Interviewer: The target is dTTP/UTP pyrophosphatase from Deferribacterales: MIQKIILASGSPRRRELMTRIGLNFQYVTSDIKEDLTDDPDFGHQAMRLAAMKAYNVANIYDEAYIIGADTIVVLDGVIYGKPTDAADAKNTLRALSGKQHKVITGVALVNKREGLCERFYESTDVYFRKYGDDFIDWYIETEEPFDKAGSYAIQGKGCLLVEKIEGDYDNVVGLPVSRLFQHLIKSGIRPGGLHEF

The starting nanobody, numbered sequentially along its chain, is: EVQLVESGGGLVKPGGSLRLSCAASRFTSRYFTLAWFRQAPGKEREFVSAIGNDGSTLYADSVKGRFTISRDNAKNSLYLQMNSLRAEDTAVYYCARSISLTTVLRRELTLYWGQGTLVTVSS

Predicted structure:
């Protein structure tokens, strides 16, 4: 039995991660304009946004398994989203320099016909090197920061900012696929040819 | 790679006008400050004008009231309308990209430069 899987994200990074685990899937951009709330539990916030993205797509594709995701970068209780411009990216990278921040990805797995709604989040501690404005300006000029929470991509040139991490690397990229796979297996969703974990 | 290509230079009489253009490729310019610089023979490159991503502008005192900077983010383009030209405006004009209006004034910042377009103001 072949189950339809839809990734409710246009992110190239999340599409790459899904492709690497051998899942056949489609993707649909989820156009949600929901802001963060006052909830101090950032894991719950990320899961709420992930679920909203998943349900937006599931309302159209009610027989498919929909994967929603949302990634936030948190330092000292402050959430760092995607930068609005180069100056904003520079302010963010200055704030993160030499510090440990958290990357939190909320994930939702939804199938409306099956009554399925599973949610989880993954948190990874990321330790940044202390770097100066010359390096920040160089990094911004690559244009890598502008579609990334926290103004960096660990998968790209932004790896140079990182001293070490504690936790799931793919979570920092944008989708904790190892843990997502466990939820998929539990729901009977398997790569072709895999019968048991 | 980023490319900045200037055009619109030429020979013009004092009091005349020219419109310079700068086309950017392989990047989305709307995140950045864009700027014009110029370099006369035997002199250091000097700031002329800048425009931020929010439309805010900055002009060197020597060109205020005569030059107008503008941008078209949809076309990834920067413009400089130069009126009331003087002999001292003779220079190679360069397009540049910078992080912000404040950073553009500090030459040590990482700016991309075009190859330049020559403006000659002469009788």
């Amino acid at each position: 039995m072949i189950q339809k899987i839809i990734l409710a994200s246009g992110s190239p990074r999340r599409r790459e991660l899904m492709t690497r685990i051998g899942l056949n899937f489609q993707y649909v951009t989820s156009d949600i304009k929901e802001d963060l709330t006052d909830d101090p539990d950032f894991g719950h916030q990320a899961m709420r946004l992930a679920a909203m993205k998943a349900y937006n797509v599931a309302n159209i594709y009610d027989e498919a398994y929909i994967i929603g995701a949302d990634t936030i970068v948190v330092l000292d209780g402050v959430i760092y989203g995607k930068p609005t411009d180069a100056a904003d990216a520079k302010n963010t990278l200055r704030a993160l320099s030499g510090k440990q921040h958290k990357v939190i990805t909320g994930v939702a797995l939804v199938n409306k016909r099956e009554g399925l709604c599973e949610r989880f989040y993954e948190s990874t501690d990321v330790y940044f090197r202390k770097y100066g404005d010359d390096f920040i300006d160089w990094y911004i000029e690559t244009e890598e920061p502008f579609d990334k929470a926290g103004s960096y991509a660990i998968q790209g040139k932004g790896c140079l900012l990182v001293e070490k991490i504690e936790g799931d690397y793919d979570n920092v990229v944008g989708l904790p696929v190892s843990r997502l796979f466990q939820h998929l297996i539990k729901s009977g969703i398997r790569p072709g040819g895999l019968h048991e974990f | 790679e980023v490319q900045l290509v200037e055009s619109g230079g030429g020979l013009v009489k004092p009091g005349g006008s020219l419109r310079l253009s700068c086309a950017a490729s392989r990047f989305t310019s709307r995140y950045f400050t864009l700027a014009w610089f110029r370099q006369a023979p035997g002199k250091e490159r000097e700031f002329v004008s800048a425009i931020g991503n929010d439309g805010s502008t900055l002009y060197a005192d020597s060109v205020k009231g005569r030059f107008t900077i503008s941008r078209d983010n949809a076309k990834n383009s920067l413009y400089l309308q130069m009126n009331s030209l003087r002999a001292e405006d003779t220079a190679v004009y360069y397009c540049a990209r910078s992080i912000s209006l404040t950073t553009v004034l500090r030459r040590e910042l990482t700016l991309y430069w075009g190859q330049g377009t020559l403006v000659t103001v002469s009788s």

All structures and binding effects here are computed estimates, untested by experiment.

True or false: the variant with binder swaps R26H and T103Y is predicted to bind less tightly than the start.

Designer: True, it is predicted to bind less tightly. The binder's R26, in CDR1, only brushes target E143, and its T103, in CDR3, grazes target K90. The variant has no reliable modelled placement, and such light contacts don't explain the loss. The start stays.

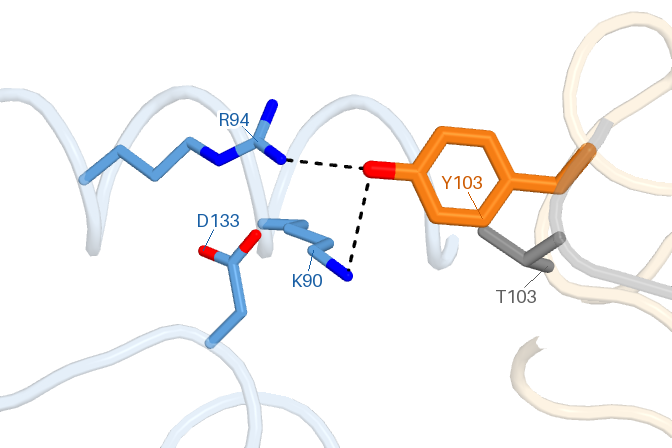
T103Y near target K90, R94 and D133, with the old side chain gray, the new one orange and target residues blue. Only one of the repeated predictions is pictured each time, with dashes for its possible hydrogen bonds; only those that persist from model to model count as bonds in the text.

Interviewer: Does pairing N53L with I99V sacrifice predicted binding strength?

Designer: Yes, predicted strength falls. Binder N53, in CDR2, hydrogen-bonds to target D85, which leucine's side chain cannot do. Binder I99, in CDR3, rests against A86 and I140 on the target's helices, and valine has less reach. Either could matter, but the new contacts are uncertain.

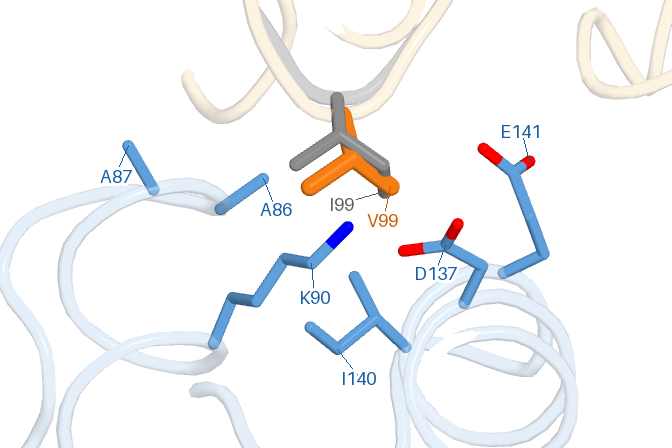
I99V among target A86, K90, D137 and I140.

Interviewer: Do F32W and L111K together tend to improve or spoil binding?

Designer: They tend to improve predicted binding. In CDR1, W32 keeps phenylalanine's contacts with target A86, I140, E143 and F146, adds E141, and hydrogen-bonds to E143. K111 just reaches target E141, where leucine had no steady contact. Meanwhile, binder N53 and R97 lose their hydrogen bonds to target D85 and the E141 backbone, respectively, and binder Y112 loosens from E141. The larger ring may compensate, though neither swap is isolated. Both carry forward.

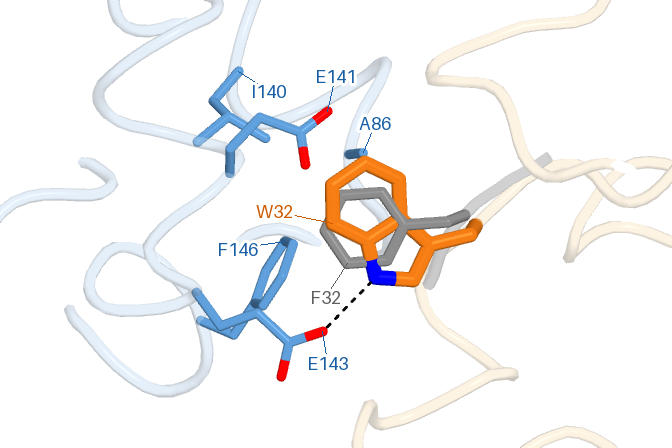
F32W beside target A86, I140, E141, E143 and F146.

Interviewer: Following T28S, how does the binder compare with the best design so far?

Designer: It is predicted to bind comparably. Serine keeps both the backbone and side-chain hydrogen bonds from this CDR1 position to target E143, suggesting that threonine's methyl group adds little. The swap is not kept.

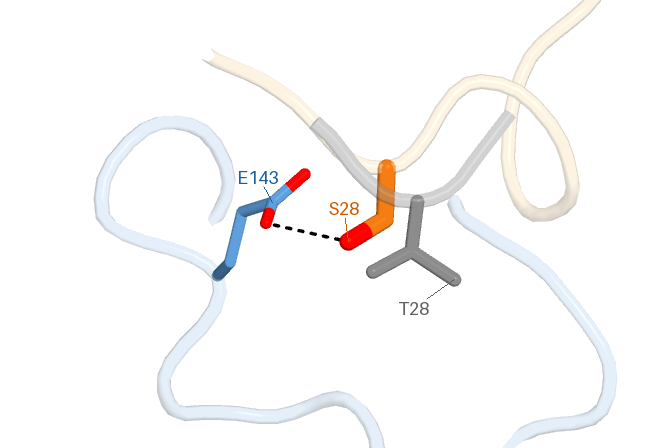
T28S next to target E143.

Interviewer: How does binding shift, if at all, with Y31G, S100N and Y112T?

Designer: The prediction shifts sharply downward, with no dependable bound arrangement. Binder Y31, in CDR1, lies against target D85 and F146 and forms a backbone hydrogen bond with A86. Binder S100 and Y112, in CDR3, only skim target A87 and E141. Losing the Y31 ring is a plausible cause, though the swaps come together.

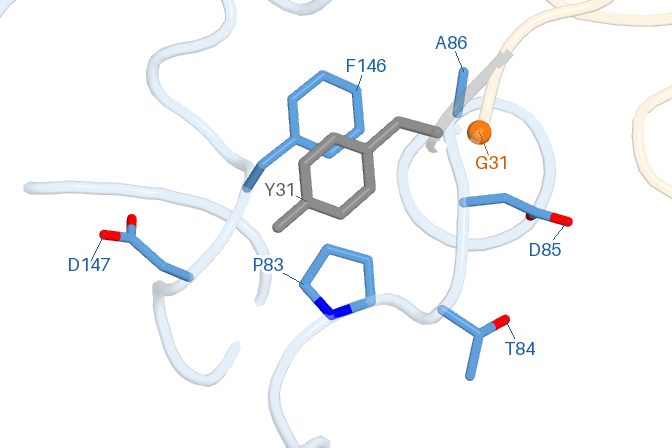
Y31G near target T84, D85, A86 and F146.

Interviewer: True or false: T28P is predicted to bind less tightly than the best design so far.

Designer: False; it is predicted to bind far more tightly, and it carries forward. P28 only brushes target E143 and F146. Threonine's hydrogen bonds to E143 disappear, as does the one from binder W32, so the contacts don't explain the gain. Proline restricts the backbone and may hold CDR1 in a favorable shape.

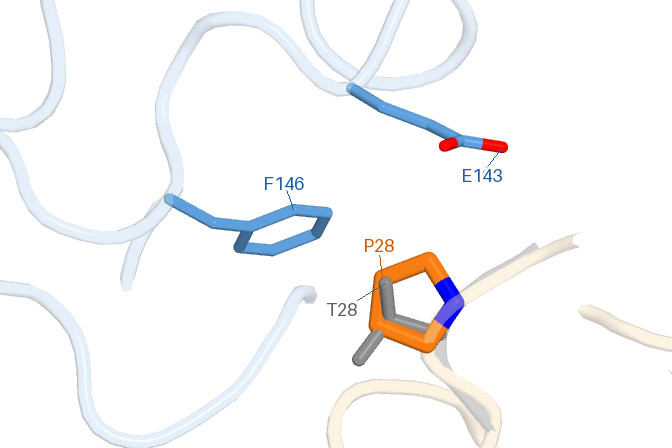
T28P beside target E143 and F146.

Interviewer: Does Y31N sacrifice predicted binding strength?

Designer: Yes, the predicted loss is large. Tyrosine covers target loop residues T84, D85 and F146, while the variant cannot be placed with confidence. Asparagine could in principle keep the backbone bond to target A86, so the broad aromatic side chain is probably what is missed.

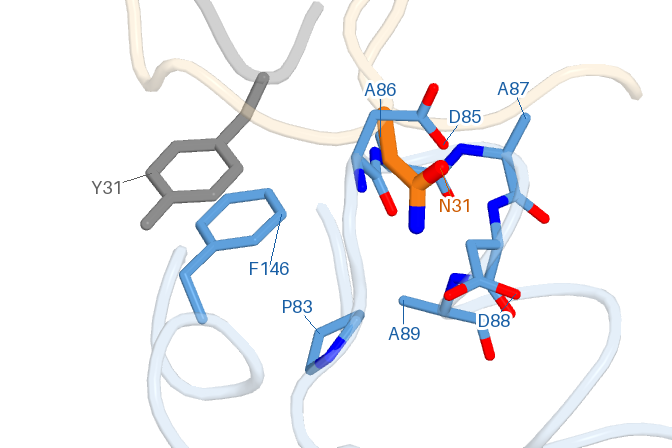
Y31N laid onto the earlier design's pose, near target D85, A86 and F146.

Interviewer: Do W32V, N53K and K111Y tend to improve or spoil binding?

Designer: They spoil predicted binding badly, leaving no clear bound position. Valine is probably too small to span target A86, I140, E141 and F146 as W32 does. Binder N53's packing against target D85 and binder K111's light touch on target E141 are also at stake, so the blame can't be assigned.

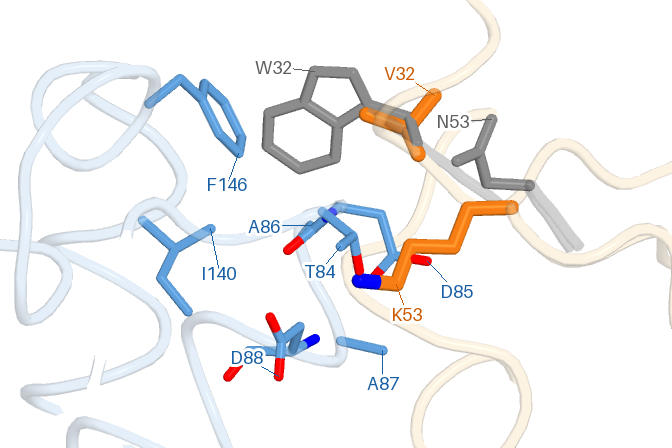
W32V and N53K overlaid on the earlier pose, with target D85, A86, I140 and F146.

Interviewer: Following W32L alone, how does the binder compare with the best design so far?

Designer: It is predicted to bind far worse, and its contacts are unresolved. Leucine is still hydrophobic, so that property seems insufficient. The patch formed by target A86, I140, E141 and F146 appears to need a wide, flat ring.

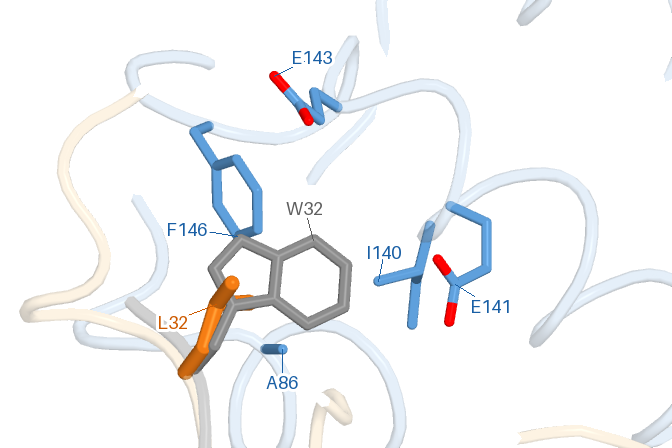
W32L on the earlier pose, among target A86, I140, E141 and F146.

Interviewer: How does binding shift, if at all, with W32Y, S100D and Y112F?

Designer: It shifts downward in the prediction. Y32 keeps target A86 and F146, gains E143 and hydrogen-bonds to the I140 backbone, but loses tryptophan's packing against I140 and E141. D100 sits more firmly on target A87, and F112 still grazes target E141. Binder P28 and I99 gain packing on target E143 and E141, respectively, while I99 loses its backbone bond to target A87. The new contacts apparently don't repay those lost.

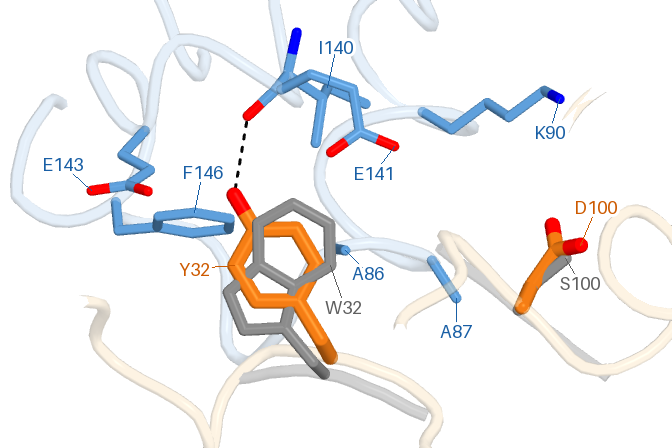
W32Y and S100D with target A86, A87, I140, E143 and F146.

Interviewer: True or false: W32I with R97M is predicted to bind less tightly than the best design so far.

Designer: True, by a wide predicted margin, and no convincing complex emerges. Binder R97, in CDR3, forms salt bridges with target E141 and E143, which neutral methionine cannot make. Isoleucine also removes the W32 ring, so the charge's own contribution is unknown.

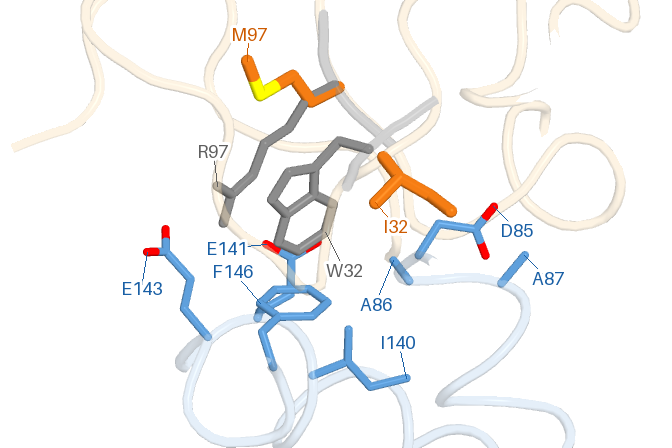
W32I and R97M on the earlier pose, near target I140, E141, E143 and F146.

Interviewer: Does combining N53R, R97K and I99K sacrifice predicted binding strength?

Designer: Yes, predicted strength drops steeply, and the placement is unreliable. Binder I99 nestles among target A86, K90, D137 and I140, where lysine might bury a charge. K97 stays positive but lacks arginine's forked tip for engaging target E141 and E143, and R53 adds bulk near target D85. Any of these could contribute.

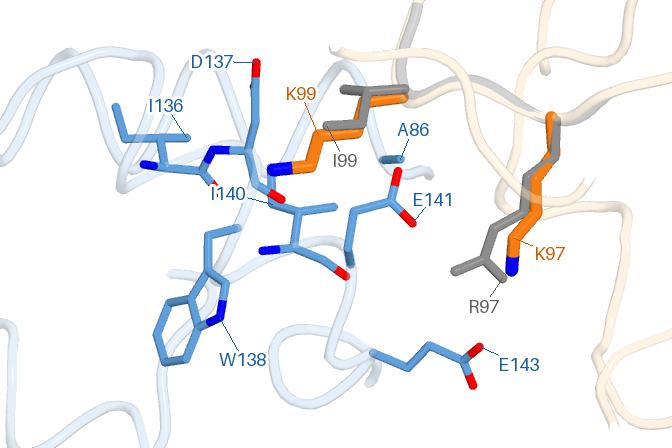
I99K and R97K on the earlier pose, with target A86, D137, I140, E141 and E143.

Interviewer: Do F27H, N53Y and S100L tend to improve or spoil binding?

Designer: They are expected to spoil it severely. Binder F27, in CDR1, and S100 only skim target E143 and A87, while binder N53 leans on target D85. Larger side chains might crowd the interface, or histidine might unsettle CDR1, but without a trustworthy structure these remain guesses.

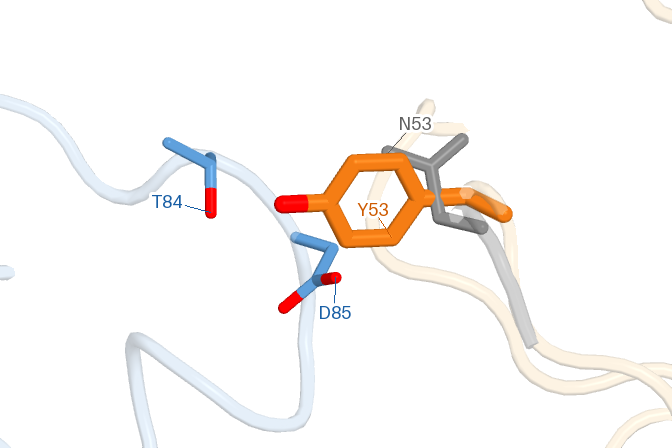
N53Y overlaid on the earlier pose, beside target T84 and D85.

Interviewer: Following Y31K, N53K and T103W, how does the binder compare with the best design so far?

Designer: Its predicted binding is far worse, with no settled arrangement. Binder Y31 and N53 both touch target D85, so lysines might seem a natural match for that acid. Any attraction apparently fails to offset the other changes: losing the ring against target T84 and F146, and adding bulk near target K90.

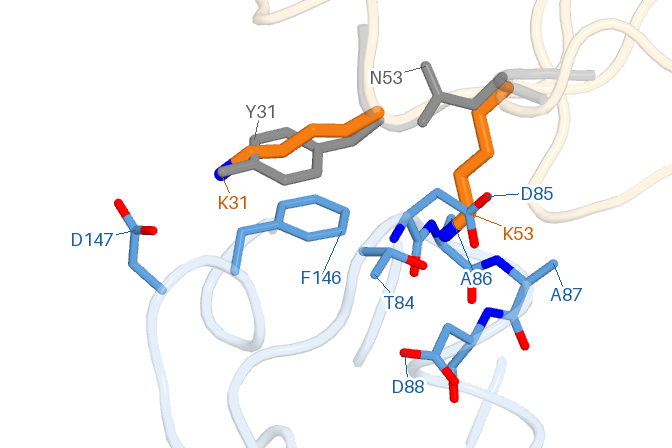
Y31K and N53K on the earlier pose, near target T84, D85, F146 and D147.

Interviewer: How does binding shift, if at all, with Y112N?

Designer: Predicted binding shifts downward. Tyrosine lightly touches target E141, whereas asparagine makes no lasting contact. That small difference hardly explains the result; the side chain may also influence the shape of CDR3.

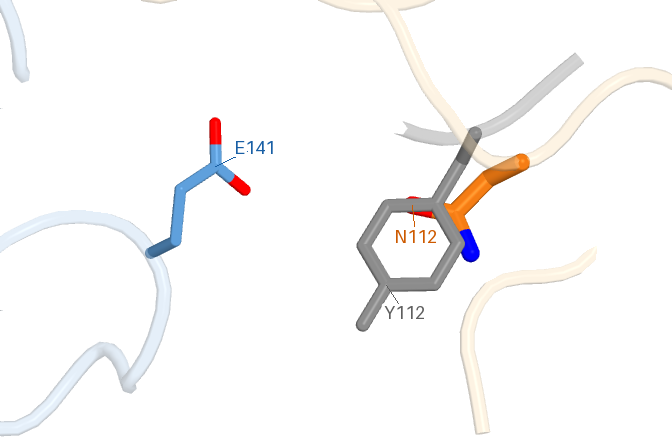
Y112N near target E141.

Interviewer: True or false: W32P is predicted to bind less tightly than the best design so far.

Designer: True, it is predicted to bind much less tightly, with no credible docking. Proline cannot cover target A86, I140, E141 and F146 as tryptophan does, and it may distort the loop. This fits the other variants lacking an aromatic ring here.

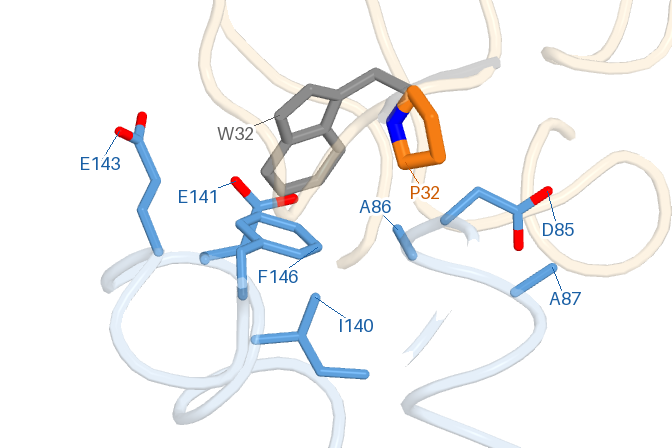
W32P on the earlier pose, among target A86, I140, E141 and F146.

Interviewer: Does I99L with S100I sacrifice predicted binding strength?

Designer: Yes, a great deal of predicted strength is lost, and the new contacts can't be assigned. Binder I99 fits against target A86, K90, D137 and I140, with a backbone bond to A87. Leucine branches differently, and I100 adds bulk where serine only grazes target A87. Either could disturb a close fit.

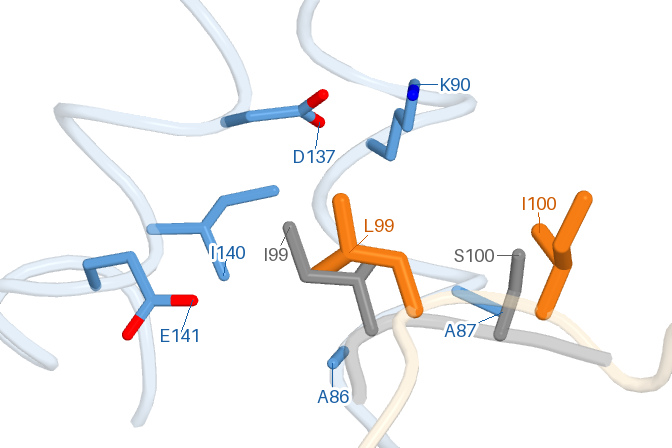
I99L and S100I with target A86, A87, K90, D137 and I140.

Interviewer: Do N53A, R106G and Y112K tend to improve or spoil binding?

Designer: They tend to improve predicted binding, and all carry forward. A53 rests on target D85 just as asparagine does. Binder position 106, in CDR3, has no steady contact before or after, and K112 loses tyrosine's faint touch on target E141. These contacts don't explain the gain, and no single swap can take credit.

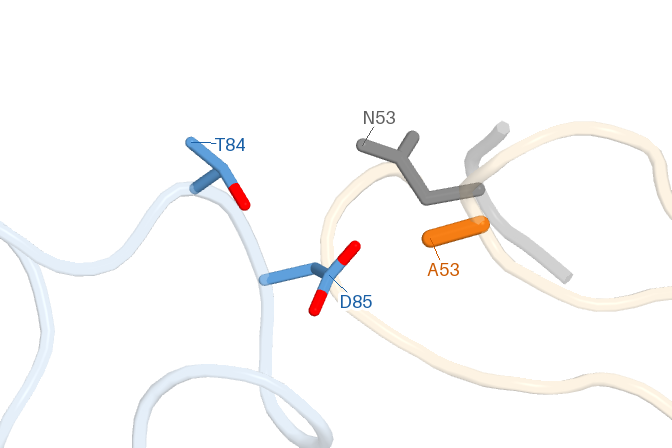
N53A beside target T84 and D85.

Interviewer: Which design ranks best overall?

Designer: The one carrying T28P, F32W, N53A, R106G, L111K and Y112K. It is predicted to bind far better than the start, with moderate confidence in its interface: EVQLVESGGGLVKPGGSLRLSCAASRFPSRYWTLAWFRQAPGKEREFVSAIGADGSTLYADSVKGRFTISRDNAKNSLYLQMNSLRAEDTAVYYCARSISLTTVLGRELTKKWGQGTLVTVSS

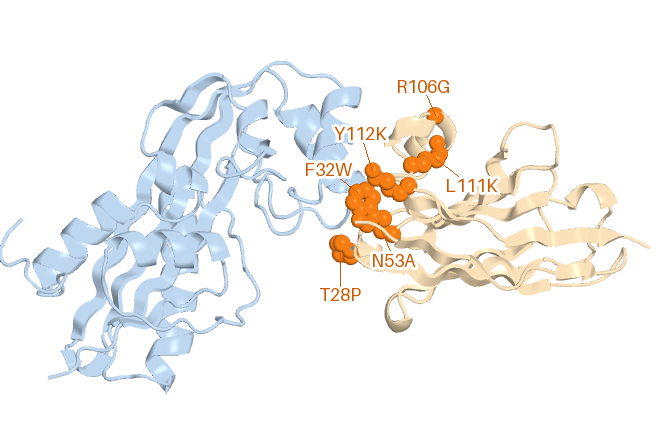
The final complex, with the target pale blue, the binder pale orange and side chains that differ from the start as orange spheres.

Interviewer: What does this target want from a binder?

Designer: The predictions favor aromatic side chains in CDR1. Binder Y31 covers target T84, D85 and F146, with hydrogen bonds to the A86 backbone and D147, while binder W32 spans target A86, I140, E141 and F146. Proline is strongly favored at binder position 28, perhaps for loop shape.

In CDR3, the favored designs keep R97 paired with target E141 and E143, and the branched, hydrophobic I99 against target A86, K90, D137 and I140, although neither position is varied alone. In the best design, binder T103 also hydrogen-bonds to target K90, and a small alanine at binder position 53 suffices against target D85.

The predictions argue most clearly against nonaromatic residues at binder positions 31 and 32. Bulky residues at 53 and replacements at 97 or 99 also look best avoided, though that evidence comes only from combined swaps.